A nanobody against a DUF4325 domain-containing protein, one mutant at a time

The target is a DUF4325 domain-containing protein from bacterial candidate phyla, and the binder is a nanobody. Residues are numbered straight along each chain as shown, not by an antibody scheme.

Target sequence: MKTIKLIHFGKNLVSRPIAKQVFLAAEVNKFEVMFDCKGVEFMSSSFADELFAKGKDRFGKKFKITNLNNQPLLVEIIKQSFITRDKFTVV

Starting nanobody, which serves as the first template: QVQLVESGGGLVQAGGSLRLSCTASGYTSTFDSMAWYRQAPGKERELVAAIFDNGRAIYADSVKGRFTISRDNTKNTVSLQMDSLKPEDTAVYYCNARYYNERTDREYVFWGQGTQVTVSS

The two are predicted to dock like this:
Amino acid sequence: MKTIKLIHFGKNLVSRPIAKQVFLAAEVNKFEVMFDCKGVEFMSSSFADELFAKGKDRFGKKFKITNLNNQPLLVEIIKQSFITRDKFTVV
Amino acid sequence: QVQLVESGGGLVQAGGSLRLSCTASGYTSTFDSMAWYRQAPGKERELVAAIFDNGRAIYADSVKGRFTISRDNTKNTVSLQMDSLKPEDTAVYYCNARYYNERTDREYVFWGQGTQVTVSS
Repeated sequence: MKTIKLIHFGKNLVSRPIAKQVFLAAEVNKFEVMFDCKGVEFMSSSFADELFAKGKDRFGKKFKITNLNNQPLLVEIIKQSFITRDKFTVV
Repeated sequence: QVQLVESGGGLVQAGGSLRLSCTASGYTSTFDSMAWYRQAPGKERELVAAIFDNGRAIYADSVKGRFTISRDNTKNTVSLQMDSLKPEDTAVYYCNARYYNERTDREYVFWGQGTQVTVSS
């Protein structure tokens, strides 16, 4: 299990290209990863959609997103990315 | 029409070195990422290394310290320097490039045809 420190991709995670870079970092570790949000100040809905919502089927059941304790806005953006995708699958 | 052309594969003895190269033609802008994948007989294709448009690189644990990925954005060329080669590095190596169009929200993924690397003991 490898930890991917999102701060290595920036304090403000705002674009789908950056999310795809994070996805490649997960892929090179065969998706056996945890995502560490320490130091991240902002995450856009497009970034969260690209990384977490579109990628959820590739991550194992053990994947985690960590260091969100004091980051309620990041938690909300991540939760909304999963809810948005589930709504499209419910008629 | 984008084409990725690999070169530099071949037969080498264990402990030896090879340098793979891949050039994209038919595309004049910078790709968001370029990468090398490999597939050994009976195994799934795996990502070996990737390099982003800002020069930052990532590596599979099995090749860290032995392989070095680099790119030349002016020529849309990616290279993989492979040192201290082992028999388990034997595989077909594939060049990959990715471009994301923000205006249309579409990703384009391109693959080369592959180049064989064989490492004998």

All the structures here are models, and every effect on binding is a computed prediction, not a measurement.

The first mutant carried two mutations in CDR2, F52G and R56A. In the template, F52 lay against the target's Q21 and L24, while R56 rested on the target's F9. The pair was computed to be unfavorable, so the template stayed as it was. The model did not settle on a trustworthy placement for this mutant, which means no new contacts can be read from it. A plausible reason is lost surface: glycine has no side chain and alanine only a small one, so little remained to cover Q21, L24 and F9. Because the mutations came together, the harm cannot be divided between them.

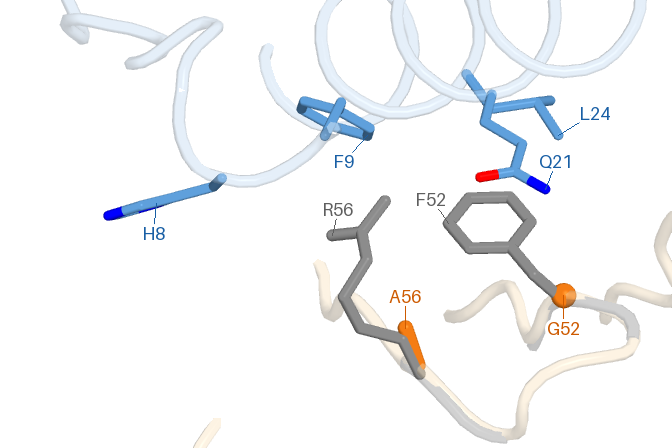
F52G and R56A, with the old side chains in gray, the new ones in orange and the target's H8, F9, Q21 and L24 in blue; the mutant is laid onto the earlier design's pose. These views use one predicted model apiece and draw its polar contacts as dashes; some don't hold up in repeat predictions, and the text doesn't count them.

The second mutant combined S33D in CDR1, F52P in CDR2, and R98K and Y100S in CDR3. In the template, S33 only grazed the target's L24, and F52 covered Q21 and L24. R98 came near L24 and E27 without much contact, and Y100 lay across R16, P17 and K20. Predicted binding was weaker, and the template was kept. Again the model offered no dependable pose. Two aromatic side chains had gone, and that loss of broad contact surface may well be part of the explanation, but four simultaneous mutations cannot be told apart.

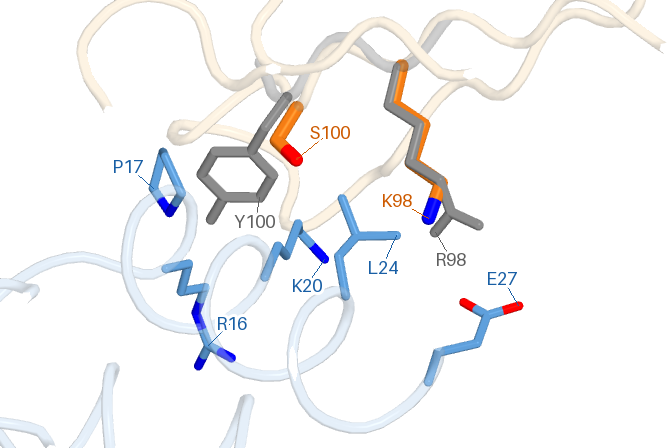
R98K and Y100S, laid onto the earlier design's pose, with the target's R16, P17, K20, L24 and E27.

Next came a single mutation in CDR3, D105K. The template's D105 formed a salt bridge with the target's R16, a negative side chain paired with a positive one. The mutation was predicted to be harmful, and D105 stayed in the template. No confident arrangement emerged for the mutant, so its contacts are unknown. The simplest inference is charge: lysine is positive, and near R16 it would swap an attraction for a repulsion. Here only one residue changed, so the predicted loss does belong to position 105.

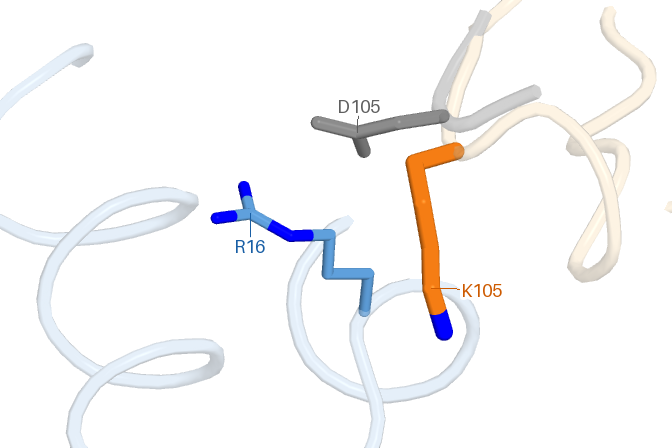
D105K in close-up, with the target's R16.

The following mutant paired T28S in CDR1 with R98D in CDR3. T28 had no steady contact with the target. R98, as before, made only faint contact with L24 and E27. This mutant was computed to be strongly favorable, and it became the new template. D98 now formed a salt bridge with the target's K20, while S28 still touched nothing steadily. There was a price nearby: Y100 and E107 no longer lay against K20, although E107 kept its salt bridge with that lysine. The likely reason for the gain is that a negative side chain suits K20 better than a positive one does. T28S was not tested apart, so its share is unproven, but it had no contact through which to act directly.

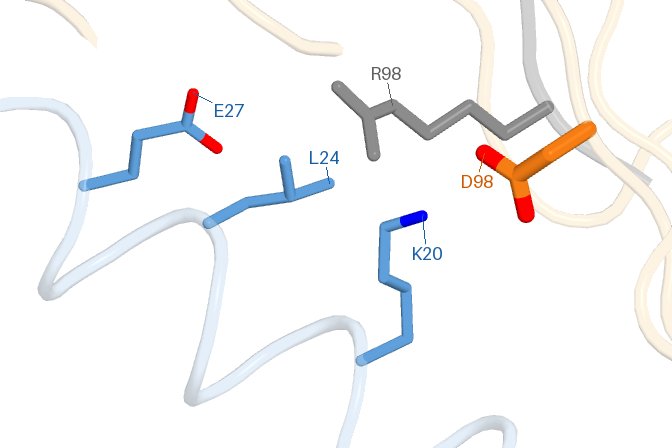
R98D in close-up, with the target's K20, L24 and E27.

On that template, one CDR3 residue was changed: E107W. E107 had a mixed position, in a salt bridge with the target's K20 but also close to the target's E50, which carries the same negative charge. Predicted binding was stronger, and W107 was carried forward. The tryptophan spread over R16, P17, K20 and E50, and also made a hydrogen bond to E50. Elsewhere, I58 lost its contact with V28. The gain probably reflects the large aromatic surface of tryptophan, together with the removal of a negative charge from beside E50. Since this was a single mutation, the predicted improvement can be assigned to it.

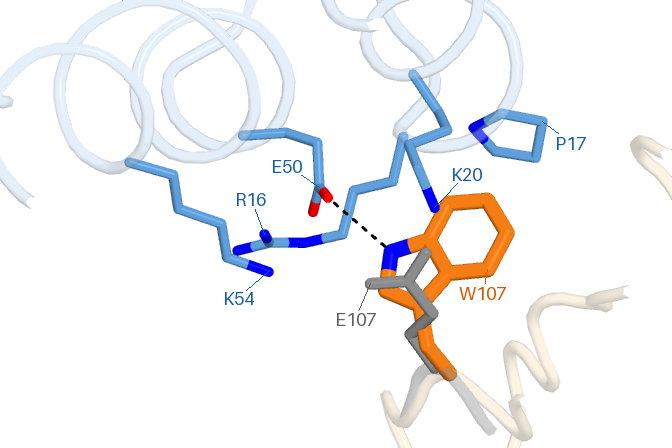
E107W in close-up, with the target's R16, P17, K20, E50 and K54.

Four mutations arrived together in the next mutant: S29G in CDR1, I58F in CDR2, and E102G and V109T in CDR3. Of the four original residues, only I58 had steady contact with the target, resting on L24 and A25. The set was predicted to be helpful, and all four mutations entered the template. F58 reached Q21, L24, A25 and V28, a wider patch than isoleucine had covered. The surroundings shifted too. A50 gained contact with L24, and F52 moved off L24 and onto P17 and K20. D32 lost P17, and L47 lost L24. The larger aromatic side chain at 58 is the most visible candidate for the gain, but no mutant isolated it from the other three.

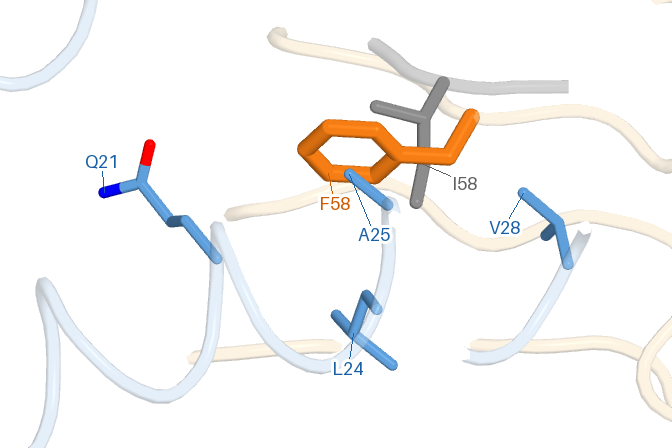
I58F in close-up, with the target's Q21, L24, A25 and V28.

The next mutant held F52R and Y59K in CDR2, with Y100I and D105E in CDR3. In the template, F52 now covered P17, K20 and Q21, while Y59 just brushed V28. Y100 lay on R16 and P17, and D105 held its salt bridge with R16. The combination was computed to be strongly unfavorable, and the template did not change. The model could not place this mutant with confidence. One likely contributor is F52R, which removes an aromatic ring and puts a positive charge near the target's K20, but the other three mutations may have mattered as much.

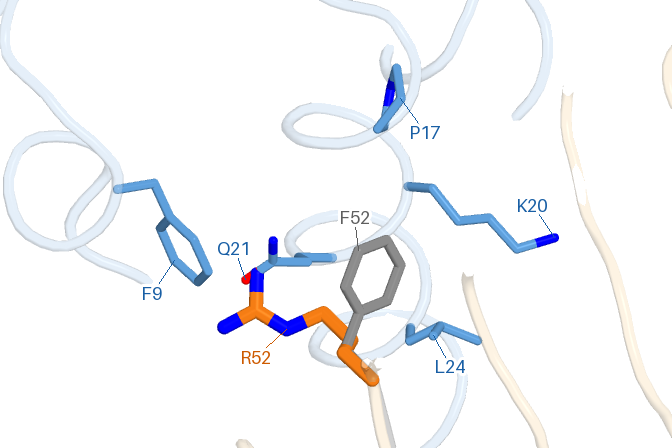
F52R, laid onto the earlier design's pose, with the target's F9, P17, K20, Q21 and L24.

Another set of four followed: G29Y, F58I, D105E and W107E. G29 touched nothing steadily. F58 covered Q21, L24, A25 and V28, D105 paired with R16, and W107 lay over R16, P17, K20 and E50 with its hydrogen bond to E50. Predicted binding was much weaker, so the template was retained. This time the contacts could be read. I58 kept L24, A25 and V28 but lost Q21. E105, despite having the same charge as aspartate, no longer held R16 steadily. E107 formed salt bridges with R16 and K54, yet sat near the like-charged E50. F52 swung back from P17 and K20 to L24, and L47 regained L24. The new salt bridges evidently did not make up for what was lost, perhaps because so much aromatic surface had gone, though no single mutation can be blamed.

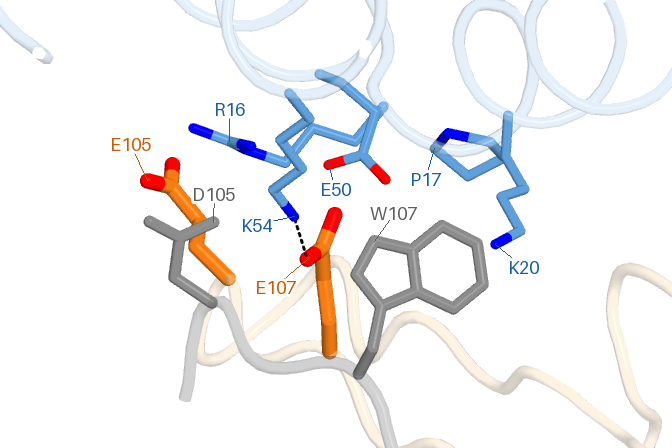
W107E and D105E in close-up, with the target's R16, P17, K20, E50 and K54.

Two CDR3 mutations came next, Y99R and T104Y. Neither Y99 nor T104 had steady contact with the target. The pair was predicted to be harmless, with no real change in either direction, and the template remained in place. R99 and Y104 made no steady contact either. That fits the result: side chains that do not meet the target have little direct way to alter binding, even when their size and charge change a good deal.

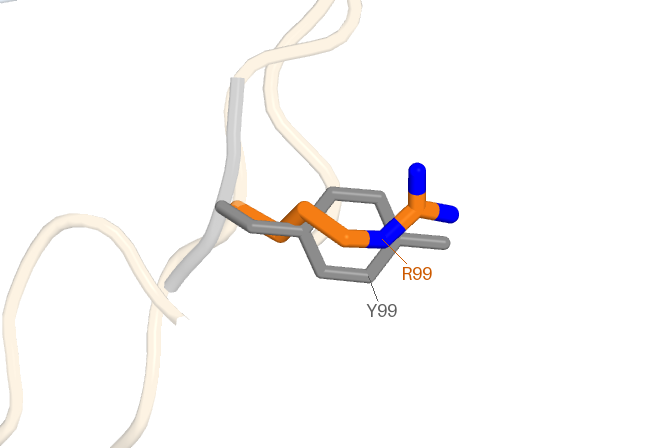
Y99R in close-up; no target residue is near enough to be drawn.

Then Y99R was tried alone, again replacing a tyrosine that had no steady contact with the target. On its own it was also computed to be neutral, and the template kept its tyrosine. R99 still met nothing on the target. Position 99 therefore seems to face away from the chemistry that matters here, and in this model it tolerates even a change from an aromatic side chain to a charged one.

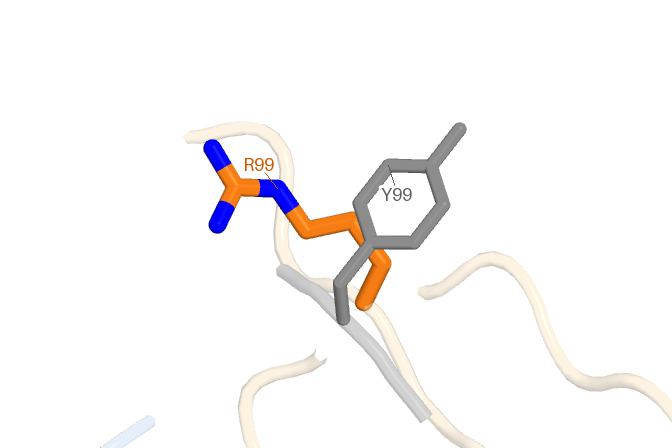
Y99R as a single mutation in close-up; no target residue is near enough to be drawn.

The next mutant joined F52H in CDR2 to Y100T in CDR3. F52 was resting on the target's P17, K20 and Q21, and Y100 on R16 and P17. Together the mutations were predicted to be very harmful, and neither was kept. No reliable pose came back. Histidine is aromatic but smaller and more polar than phenylalanine, and threonine has no ring at all, so a loss of greasy aromatic cover is a reasonable inference. How much each position contributed remains open.

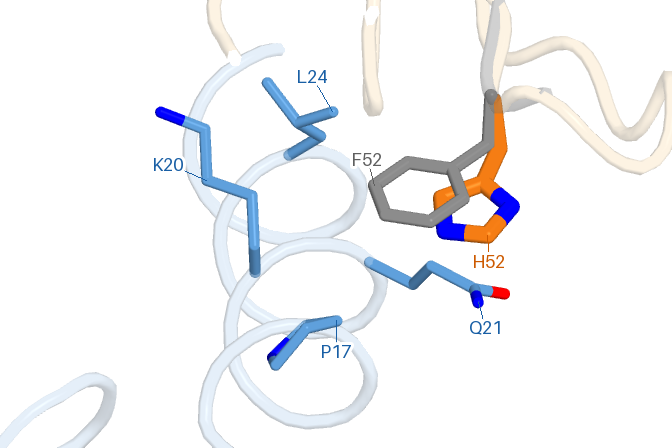
F52H, laid onto the earlier design's pose, with the target's P17, K20, Q21 and L24.

R56L and D105L were then combined. R56 lay on the target's F9 and made a hydrogen bond to Q21, while D105 supplied the salt bridge with R16. The mutant was computed to be unfavorable, and the template stood. L56 had only slight contact with F9 and Q21, and L105 had no steady contact at all. Leucine is greasy and uncharged: it can neither replace arginine's hydrogen bond nor form a salt bridge with R16. That would explain a loss at either site, but the test does not say which one cost more.

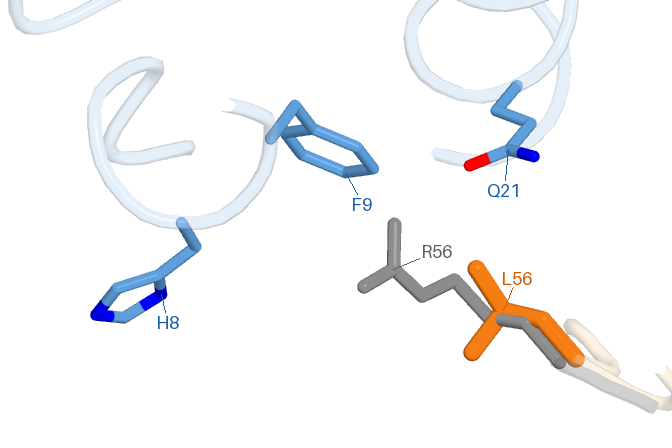
R56L in close-up, with the target's H8, F9 and Q21.

Position 56 changed again in the next mutant, R56D, alongside S33G in CDR1. R56 had the same contacts with F9 and Q21, and S33 made light contact with K20 and L24. Predicted binding was far weaker, and the template was left alone. The model gave no confident position for either new residue. Aspartate is much shorter than arginine and may simply not reach F9 and Q21. The S33 mutation removed only a light contact, but its part in the loss was not measured separately.

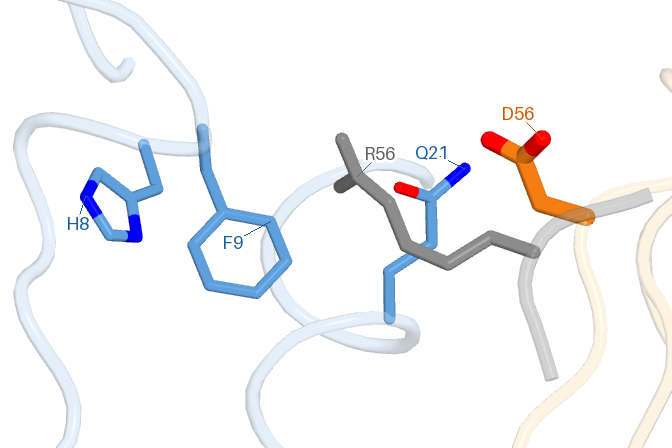
R56D in close-up, with the target's H8, F9 and Q21.

Attention now returns to position 98 in CDR3, with D98W as the only mutation. D98 was making its salt bridge with the target's K20. The change was predicted to be severely harmful, so D98 stayed. The pose was not trustworthy, and new contacts cannot be described. Tryptophan offers plenty of surface but no negative charge, and the lost pairing with K20 is the likeliest reason. The aromatic residue that was computed to help at 107 did not help at 98.

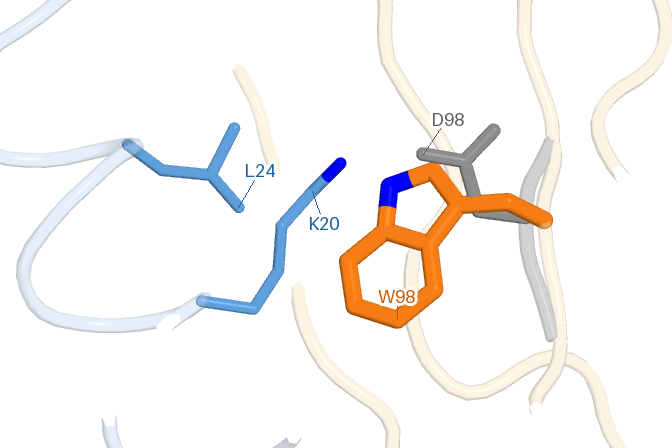
D98W, laid onto the earlier design's pose, with the target's K20 and L24.

Position 107 was then tested alone, with W107E. The tryptophan covered R16, P17, K20 and E50 and was hydrogen-bonded to E50. This single mutation was computed to be strongly unfavorable, and W107 was kept. The model did not commit to a placement, so the contacts of E107 are uncertain here. The likely cause is the reverse of the earlier gain: the broad aromatic surface disappears, and a negative charge returns to the neighborhood of E50.

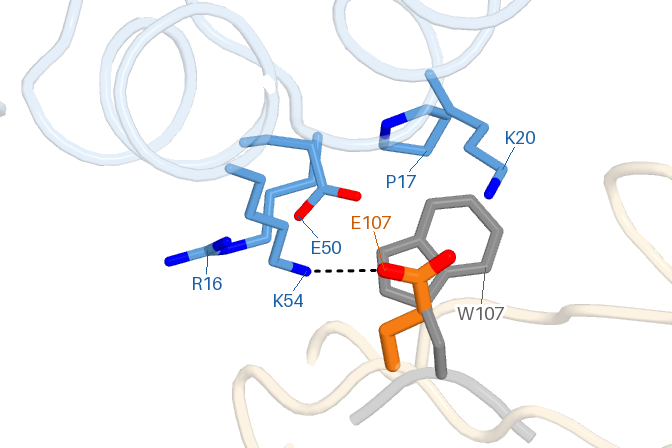
W107E as a single mutation in close-up, with the target's R16, P17, K20, E50 and K54.

Another single mutation at position 98 was D98R, which again removed the salt bridge with the target's K20. Predicted binding was much weaker, and the template held. No dependable pose was found. Arginine is positive, as K20 is, so repulsion would probably take the place of attraction. Because nothing else changed, this result supports the idea that the charge at 98 was important in the earlier R98D mutant.

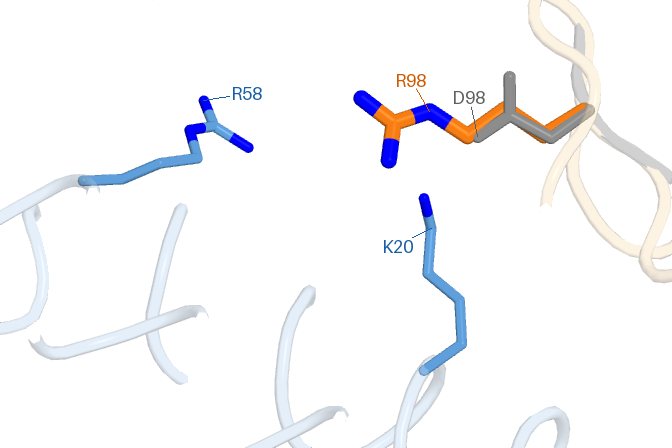
D98R, laid onto the earlier design's pose, with the target's K20 and R58.

Position 98 was also changed to glutamine, D98Q, again starting from the salt bridge between D98 and the target's K20. The mutation was predicted to be very harmful, and the aspartate remained. Q98 made only slight contact with K20, and W107 lost its contact with R16. Glutamine is polar but neutral, so polarity alone does not seem to be enough at this position; a negative charge appears to be what K20 calls for.

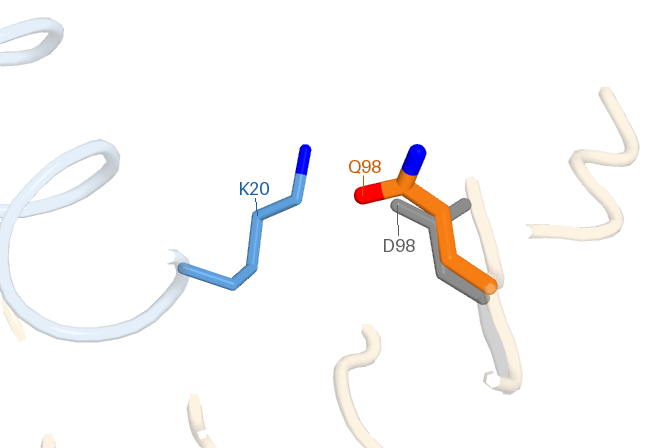
D98Q in close-up, with the target's K20.

The best design overall is therefore the template that came out of the S29G, I58F, E102G and V109T mutant, which also carries T28S, R98D and E107W. Its predicted binding is far stronger than that of the starting nanobody.

Final design: QVQLVESGGGLVQAGGSLRLSCTASGYSGTFDSMAWYRQAPGKERELVAAIFDNGRAFYADSVKGRFTISRDNTKNTVSLQMDSLKPEDTAVYYCNADYYNGRTDRWYTFWGQGTQVTVSS

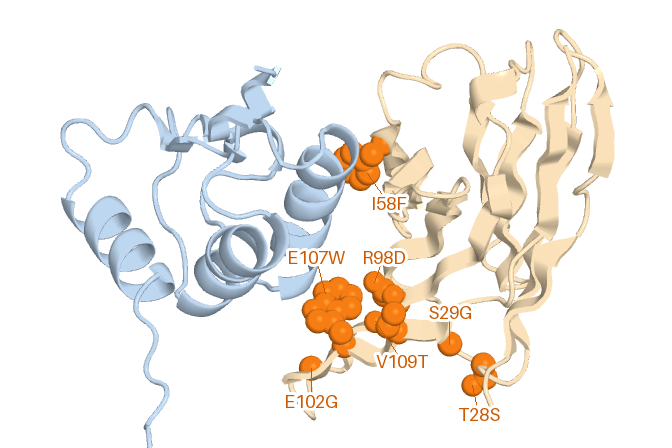
The whole final complex, with the target in pale blue, the binder in pale orange and the side chains that differ from the start shown as orange spheres.

So what does this target want from a binder? The predictions favor a mix of well-placed negative charges and broad aromatic surface, laid along a target face that holds R16, P17, K20, Q21 and L24. Position 98 gives the clearest lesson. It should be aspartate, to pair with K20; arginine, tryptophan and glutamine were each computed to be much worse there as single mutations. Position 107 favors tryptophan, which covers R16, P17 and K20 and bonds to E50. Glutamate there is best avoided, since it was worse in both directions of testing.

Position 105 favors aspartate opposite R16. Lysine was harmful by itself, while glutamate and leucine lost steady contact with R16 in mutants that carried other changes, so the case against those two is weaker. Positions 52 and 100 appear to want the aromatic residues they have, phenylalanine and tyrosine. Every replacement tried there was unfavorable, but always in company. Position 56 seems to need arginine, long enough to lie on F9 and able to hydrogen-bond to Q21, with the same caution. At 58, phenylalanine looks better than isoleucine, though no mutant isolated it.

Framework residues contribute as well: Y37 meets E27, E46 pairs with K30, and D61 pairs with K2. None of them was mutated, so their worth is only inferred from the contacts. Position 99, by contrast, looks free to vary. The main things to avoid are positive charge facing R16 or K20, negative charge beside E50, and small side chains where an aromatic one now covers the target.